Interviewer: What is the target, and where does the binder sit?

Designer: The target is a head decoration protein. A two-helix minibinder of 63 residues lies across its strands and loops, reaching an amino-terminal helix. Every structure and binding outcome here comes from computation, not experiment.

Interviewer: The target sequence is: MTYVEELQGVHYDELIGGTAVTPIIKNVTLSGVTKDTDLARGTLLALAPTTGKYSVLVKPTGTANDTMIAKAVLAKAVHQDGSGDLVVPVYIAGMFNREKLIVPAEDTVEVHEEELRDVGIYLTSVKA

The starting binder is: SDYIINIIANILDKIIDFIYDYLKKKIEEKGGDKKKKLYELQDFIFELYLIEDIFLYYLKQNL

Structure prediction before any mutation:
Amino acid sequence: MTYVEELQGVHYDELIGGTAVTPIIKNVTLSGVTKDTDLARGTLLALAPTTGKYSVLVKPTGTANDTMIAKAVLAKAVHQDGSGDLVVPVYIAGMFNREKLIVPAEDTVEVHEEELRDVGIYLTSVKA
Amino acid sequence: SDYIINIIANILDKIIDFIYDYLKKKIEEKGGDKKKKLYELQDFIFELYLIEDIFLYYLKQNL
């Protein structure tokens, strides 16, 4: 197996669902990621408006807070070697295939669709 | 079906990573106060990844 064959199976993932709304990428601070965590491209992120820092989306519960509201999509996979904040690329606008977005366990992307639309992130579907 | 697109994606990722590593090394070799230049480099590299995503989307639509 060549190095190229090994890598080709990982890179193309159909996250982008269209270009009628142009994706906007932003360099942001991601906090709260513990050591040895891998986050995949397509992971939904929340925003703390008081600090301007992003965090991994938390499943909604009965008491709403900022960590339960999706605001961005992680654009590239990231690995946390330490315990501090990370600087990562995120999409803050665009069209993304719902099947490629990553939500917390016991959560669904549909719960977050309206809040994503409110910030300019629109969900599409991969063609069957 | 996605074989060619995956090859292209991997090559483009490698090229962008090389550009980042090369320019980062050059900025760091000068020493001194280069923090602003390193932040600007990161923004540039992320724009290249965005262009790659759009390009691969169009390749998928046309292959």

The first round makes Q42T/L50R. What happens?

Designer: On the binder's second helix, Gln42 hydrogen-bonds to target Asn27, and Leu50 rests against target Pro23, Ile25 and Tyr91. Predicted affinity is much higher, so both edits stay. Thr42 only grazes the target, while Arg50 keeps the Ile25 and Tyr91 contacts and hydrogen-bonds to Pro23's backbone. Arginine's long stem and polar tip may suit this patch, though the edits aren't separated.

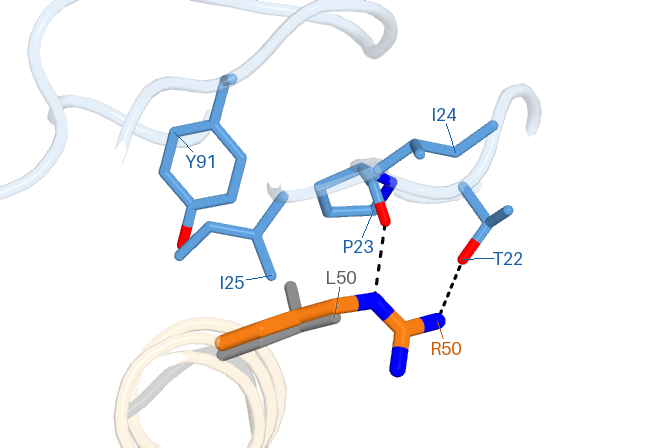
L50R near target Pro23, Ile25 and Tyr91, with the old side chain gray, the new one orange and target residues blue. Here and below, any dashes link polar atoms that lie close in one sampled model; the text follows the consensus of the predictions, so the two can differ.

Interviewer: And T42L/R50L/Y58Q?

Designer: Besides Thr42 and Arg50, this replaces Tyr58, which touches and hydrogen-bonds to target Thr19. It is predicted to weaken binding. Leu42 reaches target Val87, but Leu50 and Gln58 each give up a hydrogen bond, which may explain the loss.

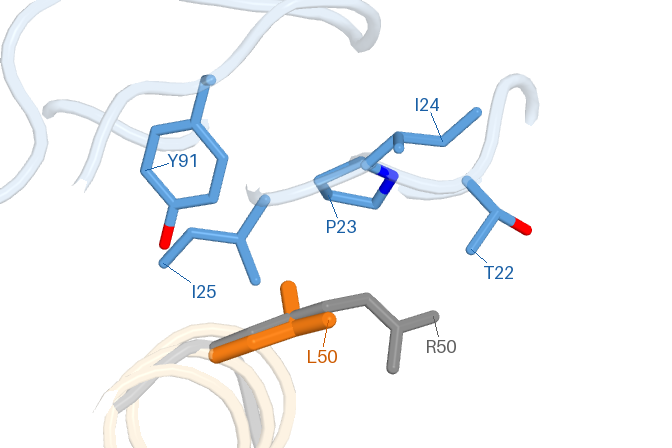
R50L beside target Pro23, Ile25 and Tyr91.

Interviewer: What about F46N/L56V?

Designer: Phe46 covers target Ile25, Asn27 and Val87 through Pro89, while Leu56 meets target Tyr12. Predicted affinity is far lower. Asn46 touches Ile25 and bonds to Asn27, Val56 loses contact, and Arg50's backbone bond disappears. Nonpolar contact lost with little compensation is a plausible cause.

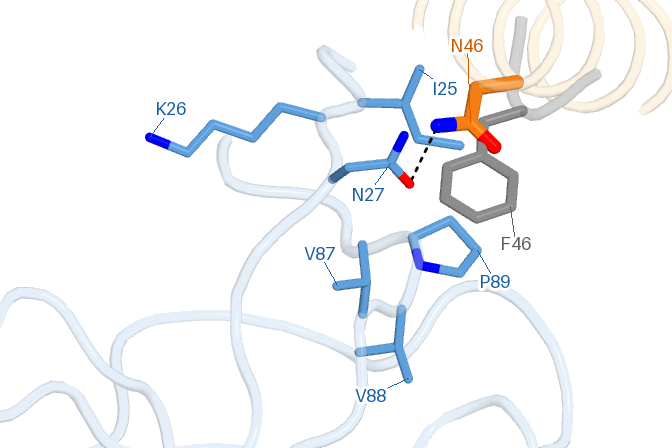
F46N among target Ile25, Asn27 and Pro89.

Interviewer: How does F46W/Y58A/K60I fare?

Designer: Phe46 sits on those strands, Tyr58 on target Thr19 and Lys60 on target Tyr12. The set is predicted to weaken binding sharply. Trp46 reaches target Lys76, whose salt bridge to binder Asp13 disappears. Ile60 keeps Tyr12, but Ala58 loses Thr19. Either loss could matter.

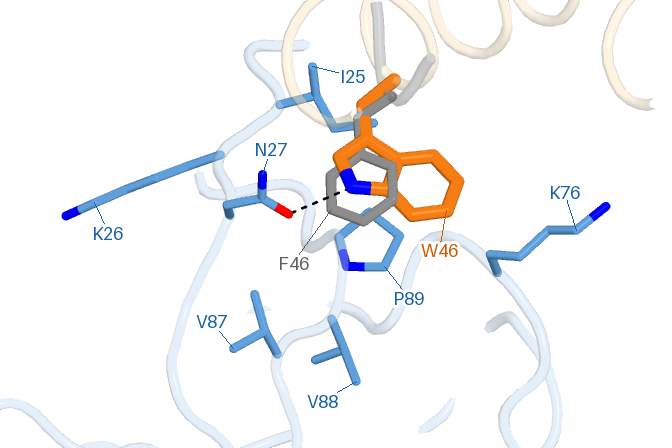
F46W with target Ile25, Asn27, Lys76 and Pro89.

Interviewer: What does I5L/N6S do?

Designer: On the first helix, Ile5 touches target Tyr12, while Asn6 contacts target His11 and Tyr12 and bonds to the latter's backbone. Predicted affinity is higher, making this the best design so far. Leu5 and Ser6 keep most of those contacts, and binder Asn10 gains target Val10, perhaps reflecting a closer fit along the loop.

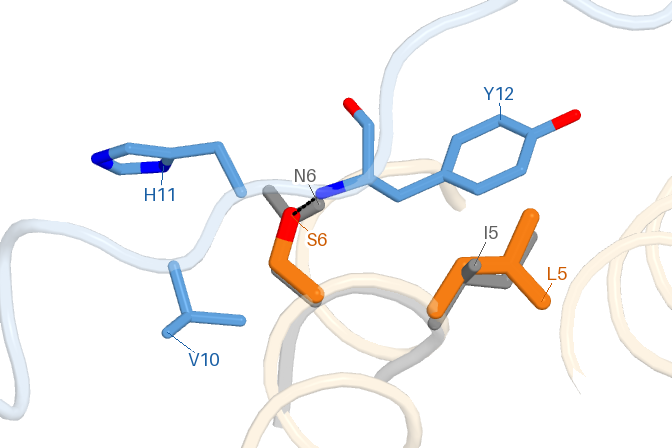
I5L/N6S beside target Val10, His11 and Tyr12.

Interviewer: And Y49D/R50Y?

Designer: Tyr49 leans on target Lys76, and Arg50 now bonds to target Thr22 as well as Pro23. Predicted affinity is much lower. No reliable bound arrangement emerges, so there are no new contacts to interpret.

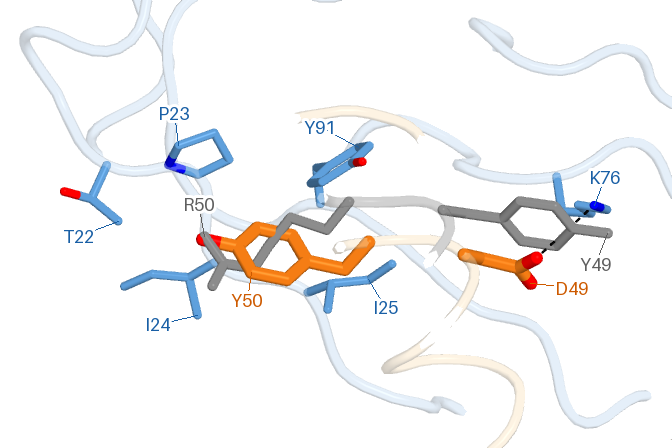
Y49D/R50Y with target Thr22, Pro23, Lys76 and Tyr91.

Interviewer: What comes of G32K/T42L/Y58D?

Designer: Gly32, in the binder's loop, has no stable target contact. Thr42 skims target Asn27 and Val87, and Tyr58 holds Thr19. Predicted affinity is about the same, so the edits are dropped. Lys32 stays unengaged and Asp58 hardly reaches Thr19, while Leu42 meets Val87 and binder Asp17 pairs with target Lys76. Gains and losses may cancel.

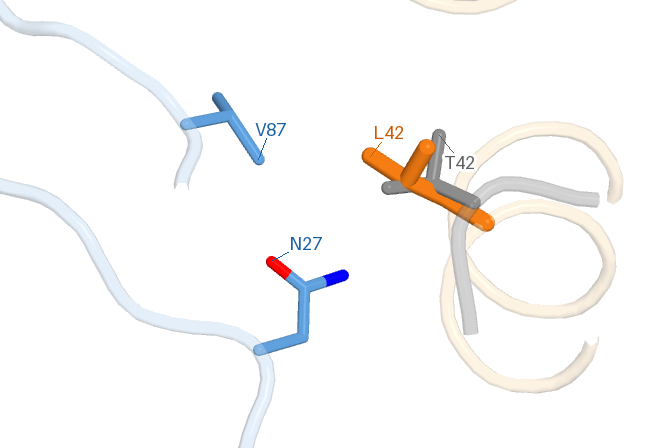
T42L near target Asn27 and Val87.

Interviewer: How about S6N/Y58D?

Designer: Ser6 touches target His11 and bonds to Tyr12's backbone, and Tyr58 bonds to target Thr19. Predicted affinity is essentially unchanged, and neither edit is kept. Asn6 makes the same contacts as serine, and Asp58 only brushes Thr19, suggesting that Tyr58's bond is dispensable.

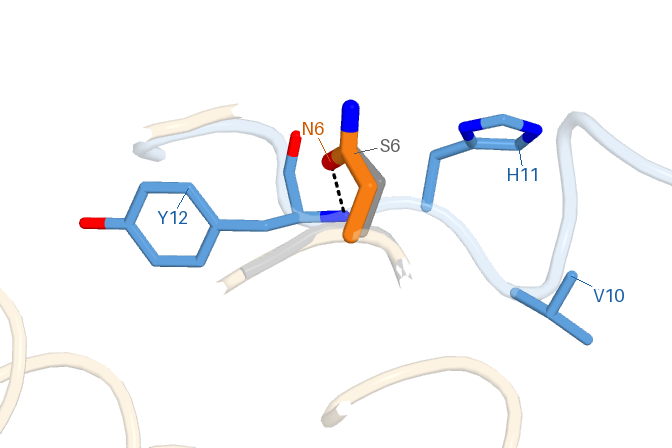
S6N beside target Val10, His11 and Tyr12.

Interviewer: What happens with S6T/R50V/K60L?

Designer: Ser6 and Lys60 both engage target Tyr12, while Arg50 bonds to target Thr22 and Pro23. These edits are predicted to weaken binding greatly. The binder's placement is too uncertain to show why, although valine lacks arginine's hydrogen-bonding tip.

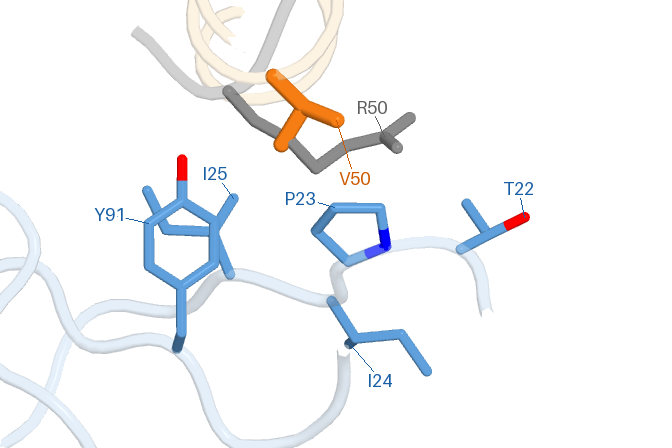
R50V with target Thr22, Pro23, Ile25 and Tyr91.

Interviewer: And the round with F46L/Y57V?

Designer: Phe46 lies on the target's strands, and Tyr57 along its loop from Ile16 to Thr19. Predicted affinity is far lower. Leu46 trades target Val87 and Val88 for Ile25 and Lys26, and Val57 misses target Gly17 and Gly18. A broad ring probably covers those glycines better.

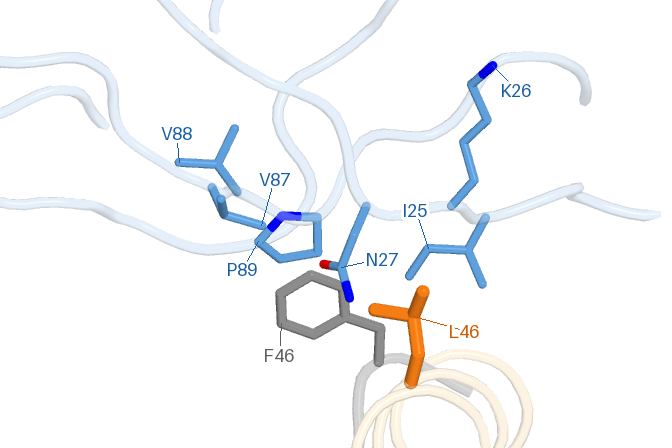
F46L among target Ile25, Lys26, Asn27 and Pro89.

Interviewer: What about T42L/Y49D?

Designer: Thr42 grazes target Asn27 and Val87, and Tyr49 rests on target Lys76. The pair is predicted to weaken binding substantially. Leu42 meets Val87 and Asp49 forms a salt bridge with Lys76, but the binder shifts, and Leu5 and Ser6 lose contacts with target Tyr12. A charge pair apparently cannot replace the ring's packing.

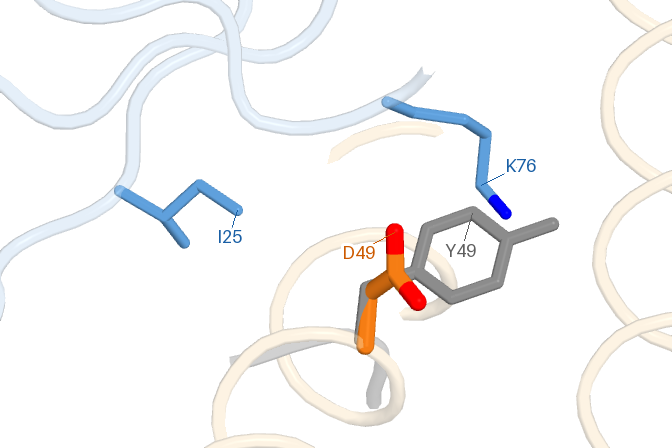
Y49D near target Ile25 and Lys76.

Interviewer: How does Y39L/R50I compare?

Designer: Tyr39 touches target Asn27, while Arg50 spans target Thr22, Pro23, Ile25 and Tyr91. Against the best design so far, predicted affinity is much lower. Leu39 loses contact and Ile50 retains only Ile25, again suggesting that arginine's reach and hydrogen bonding matter.

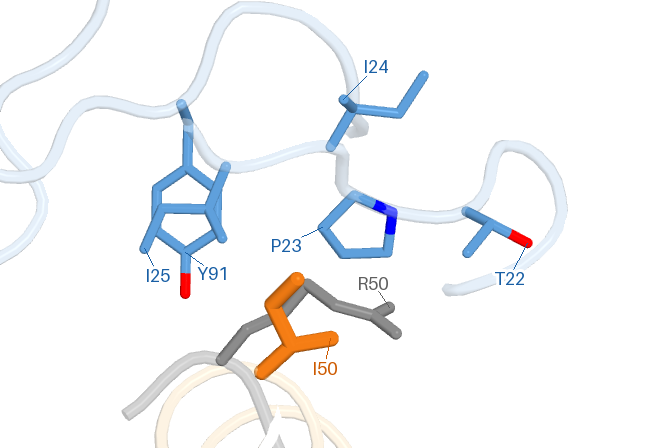
R50I beside target Thr22, Pro23, Ile25 and Tyr91.

Interviewer: And F46Y/Y57T?

Designer: Phe46 contacts target Asn27 and Val87 through Pro89, and Tyr57 covers the target's glycine loop. Binding is predicted to weaken markedly. Tyr46 loses Val87, Thr57 loses Gly17, and binder Asp13's salt bridge goes too. Either edit could be responsible.

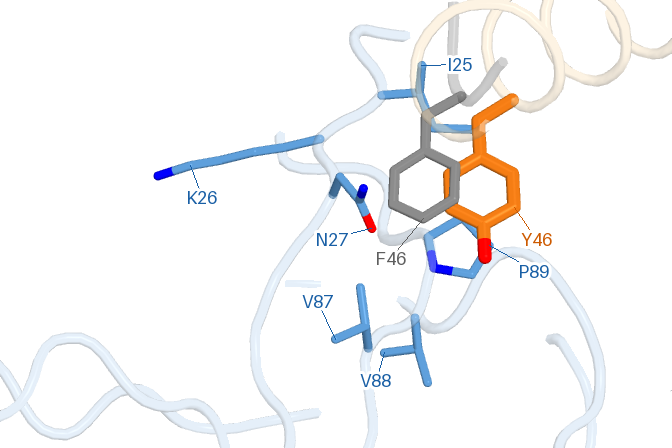
F46Y with target Asn27, Val87, Val88 and Pro89.

Interviewer: What does E47T/L56W give?

Designer: Glu47 scarcely reaches target Ile25, and Leu56 sits against target Tyr12. Predicted affinity is lower. Thr47 remains marginal and Trp56 adds target His11, but Ser6 loses its bond to Tyr12's backbone. The larger ring may crowd that loop.

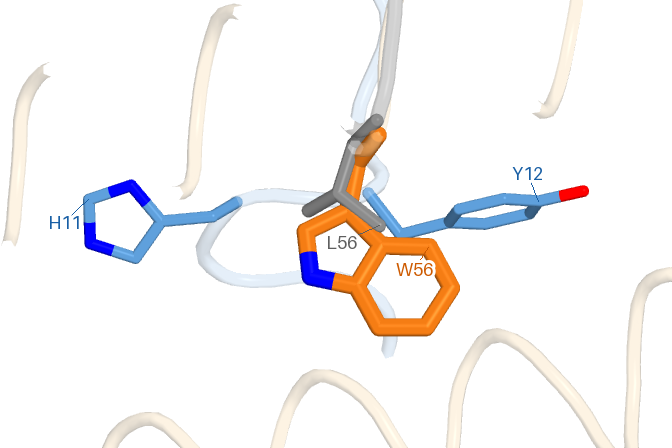
L56W near target His11 and Tyr12.

Interviewer: What about K14D/K60Y?

Designer: Lys14 has no lasting target contact, while Lys60 touches target Tyr12. This is predicted to weaken binding. Asp14 stays unengaged, and Tyr60 keeps Tyr12 and adds a hydrogen bond to target Glu14, so the contacts don't explain the result.

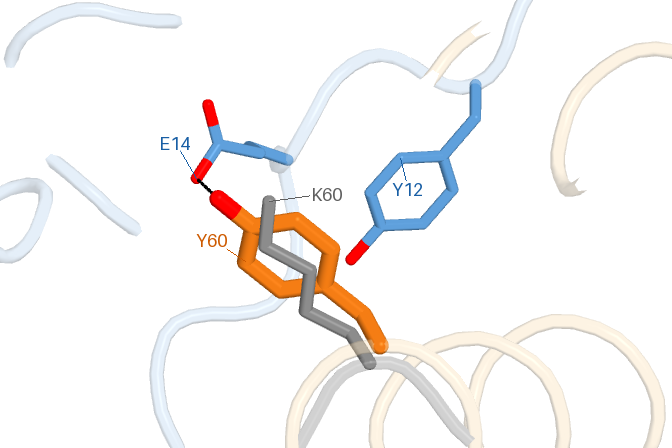
K60Y beside target Tyr12 and Glu14.

Interviewer: How does Y39K/T42L/F46A fare?

Designer: Tyr39 touches target Asn27, Thr42 skims it, and Phe46 covers it along with Val87 through Pro89. Predicted affinity is higher, and all three edits stay. Lys39 and Ala46 make little or no contact, but Leu42 lies against Asn27 and bonds to it through its own backbone. Binder Tyr20 also engages Asn27, and Asp17 pairs with target Lys76. Alanine may leave room for the first helix that larger replacements don't, though no edit can be credited alone.

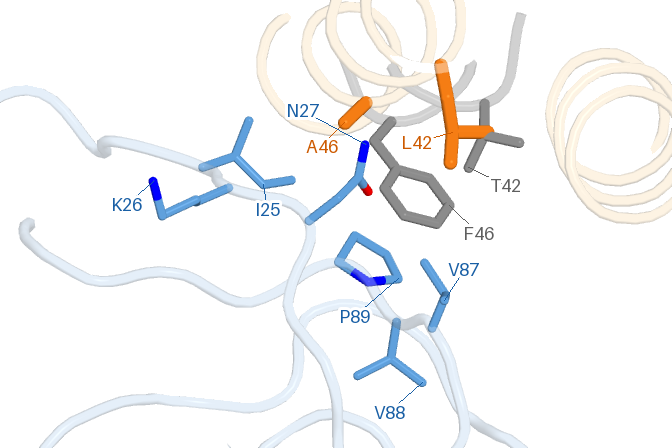
T42L/F46A among target Ile25, Asn27, Val87 and Pro89.

Interviewer: Which design is best overall?

Designer: That one, with predicted affinity far higher than at the start. It carries I5L/N6S/Y39K/Q42L/F46A/L50R and reads: SDYILSIIANILDKIIDFIYDYLKKKIEEKGGDKKKKLKELLDFIAELYRIEDIFLYYLKQNL

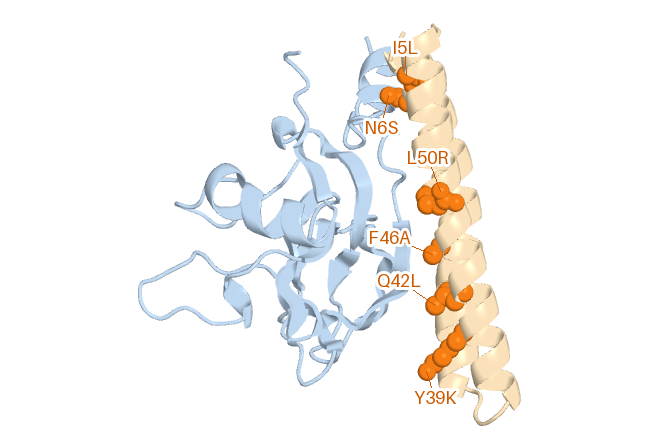
The final complex, with the target pale blue, the binder pale orange and side chains that differ from the start as orange spheres.

Interviewer: What does this target want from a binder?

Designer: The predictions favor arginine at binder position 50 against target Pro23, Ile25 and Tyr91, tyrosine at 49 against Lys76, and tyrosine at 57 along the glycine loop. Acidic residues meet the target's positive charges, with Asp13 and Asp17 at Lys76 and the unedited Asp53 at Arg41. Around target Tyr12, the favored residues are leucines at 5 and 56 and a small hydrogen-bonding side chain at 6.

Position 46 depends on context: alanine is favored alongside Lys39 and Leu42, whereas combinations containing asparagine, leucine, tyrosine or tryptophan fare poorly. Position 58 appears more forgiving. Although every edit comes with others, the predictions argue against replacing Arg50, shrinking Tyr49 or Tyr57, or adding bulk at 56.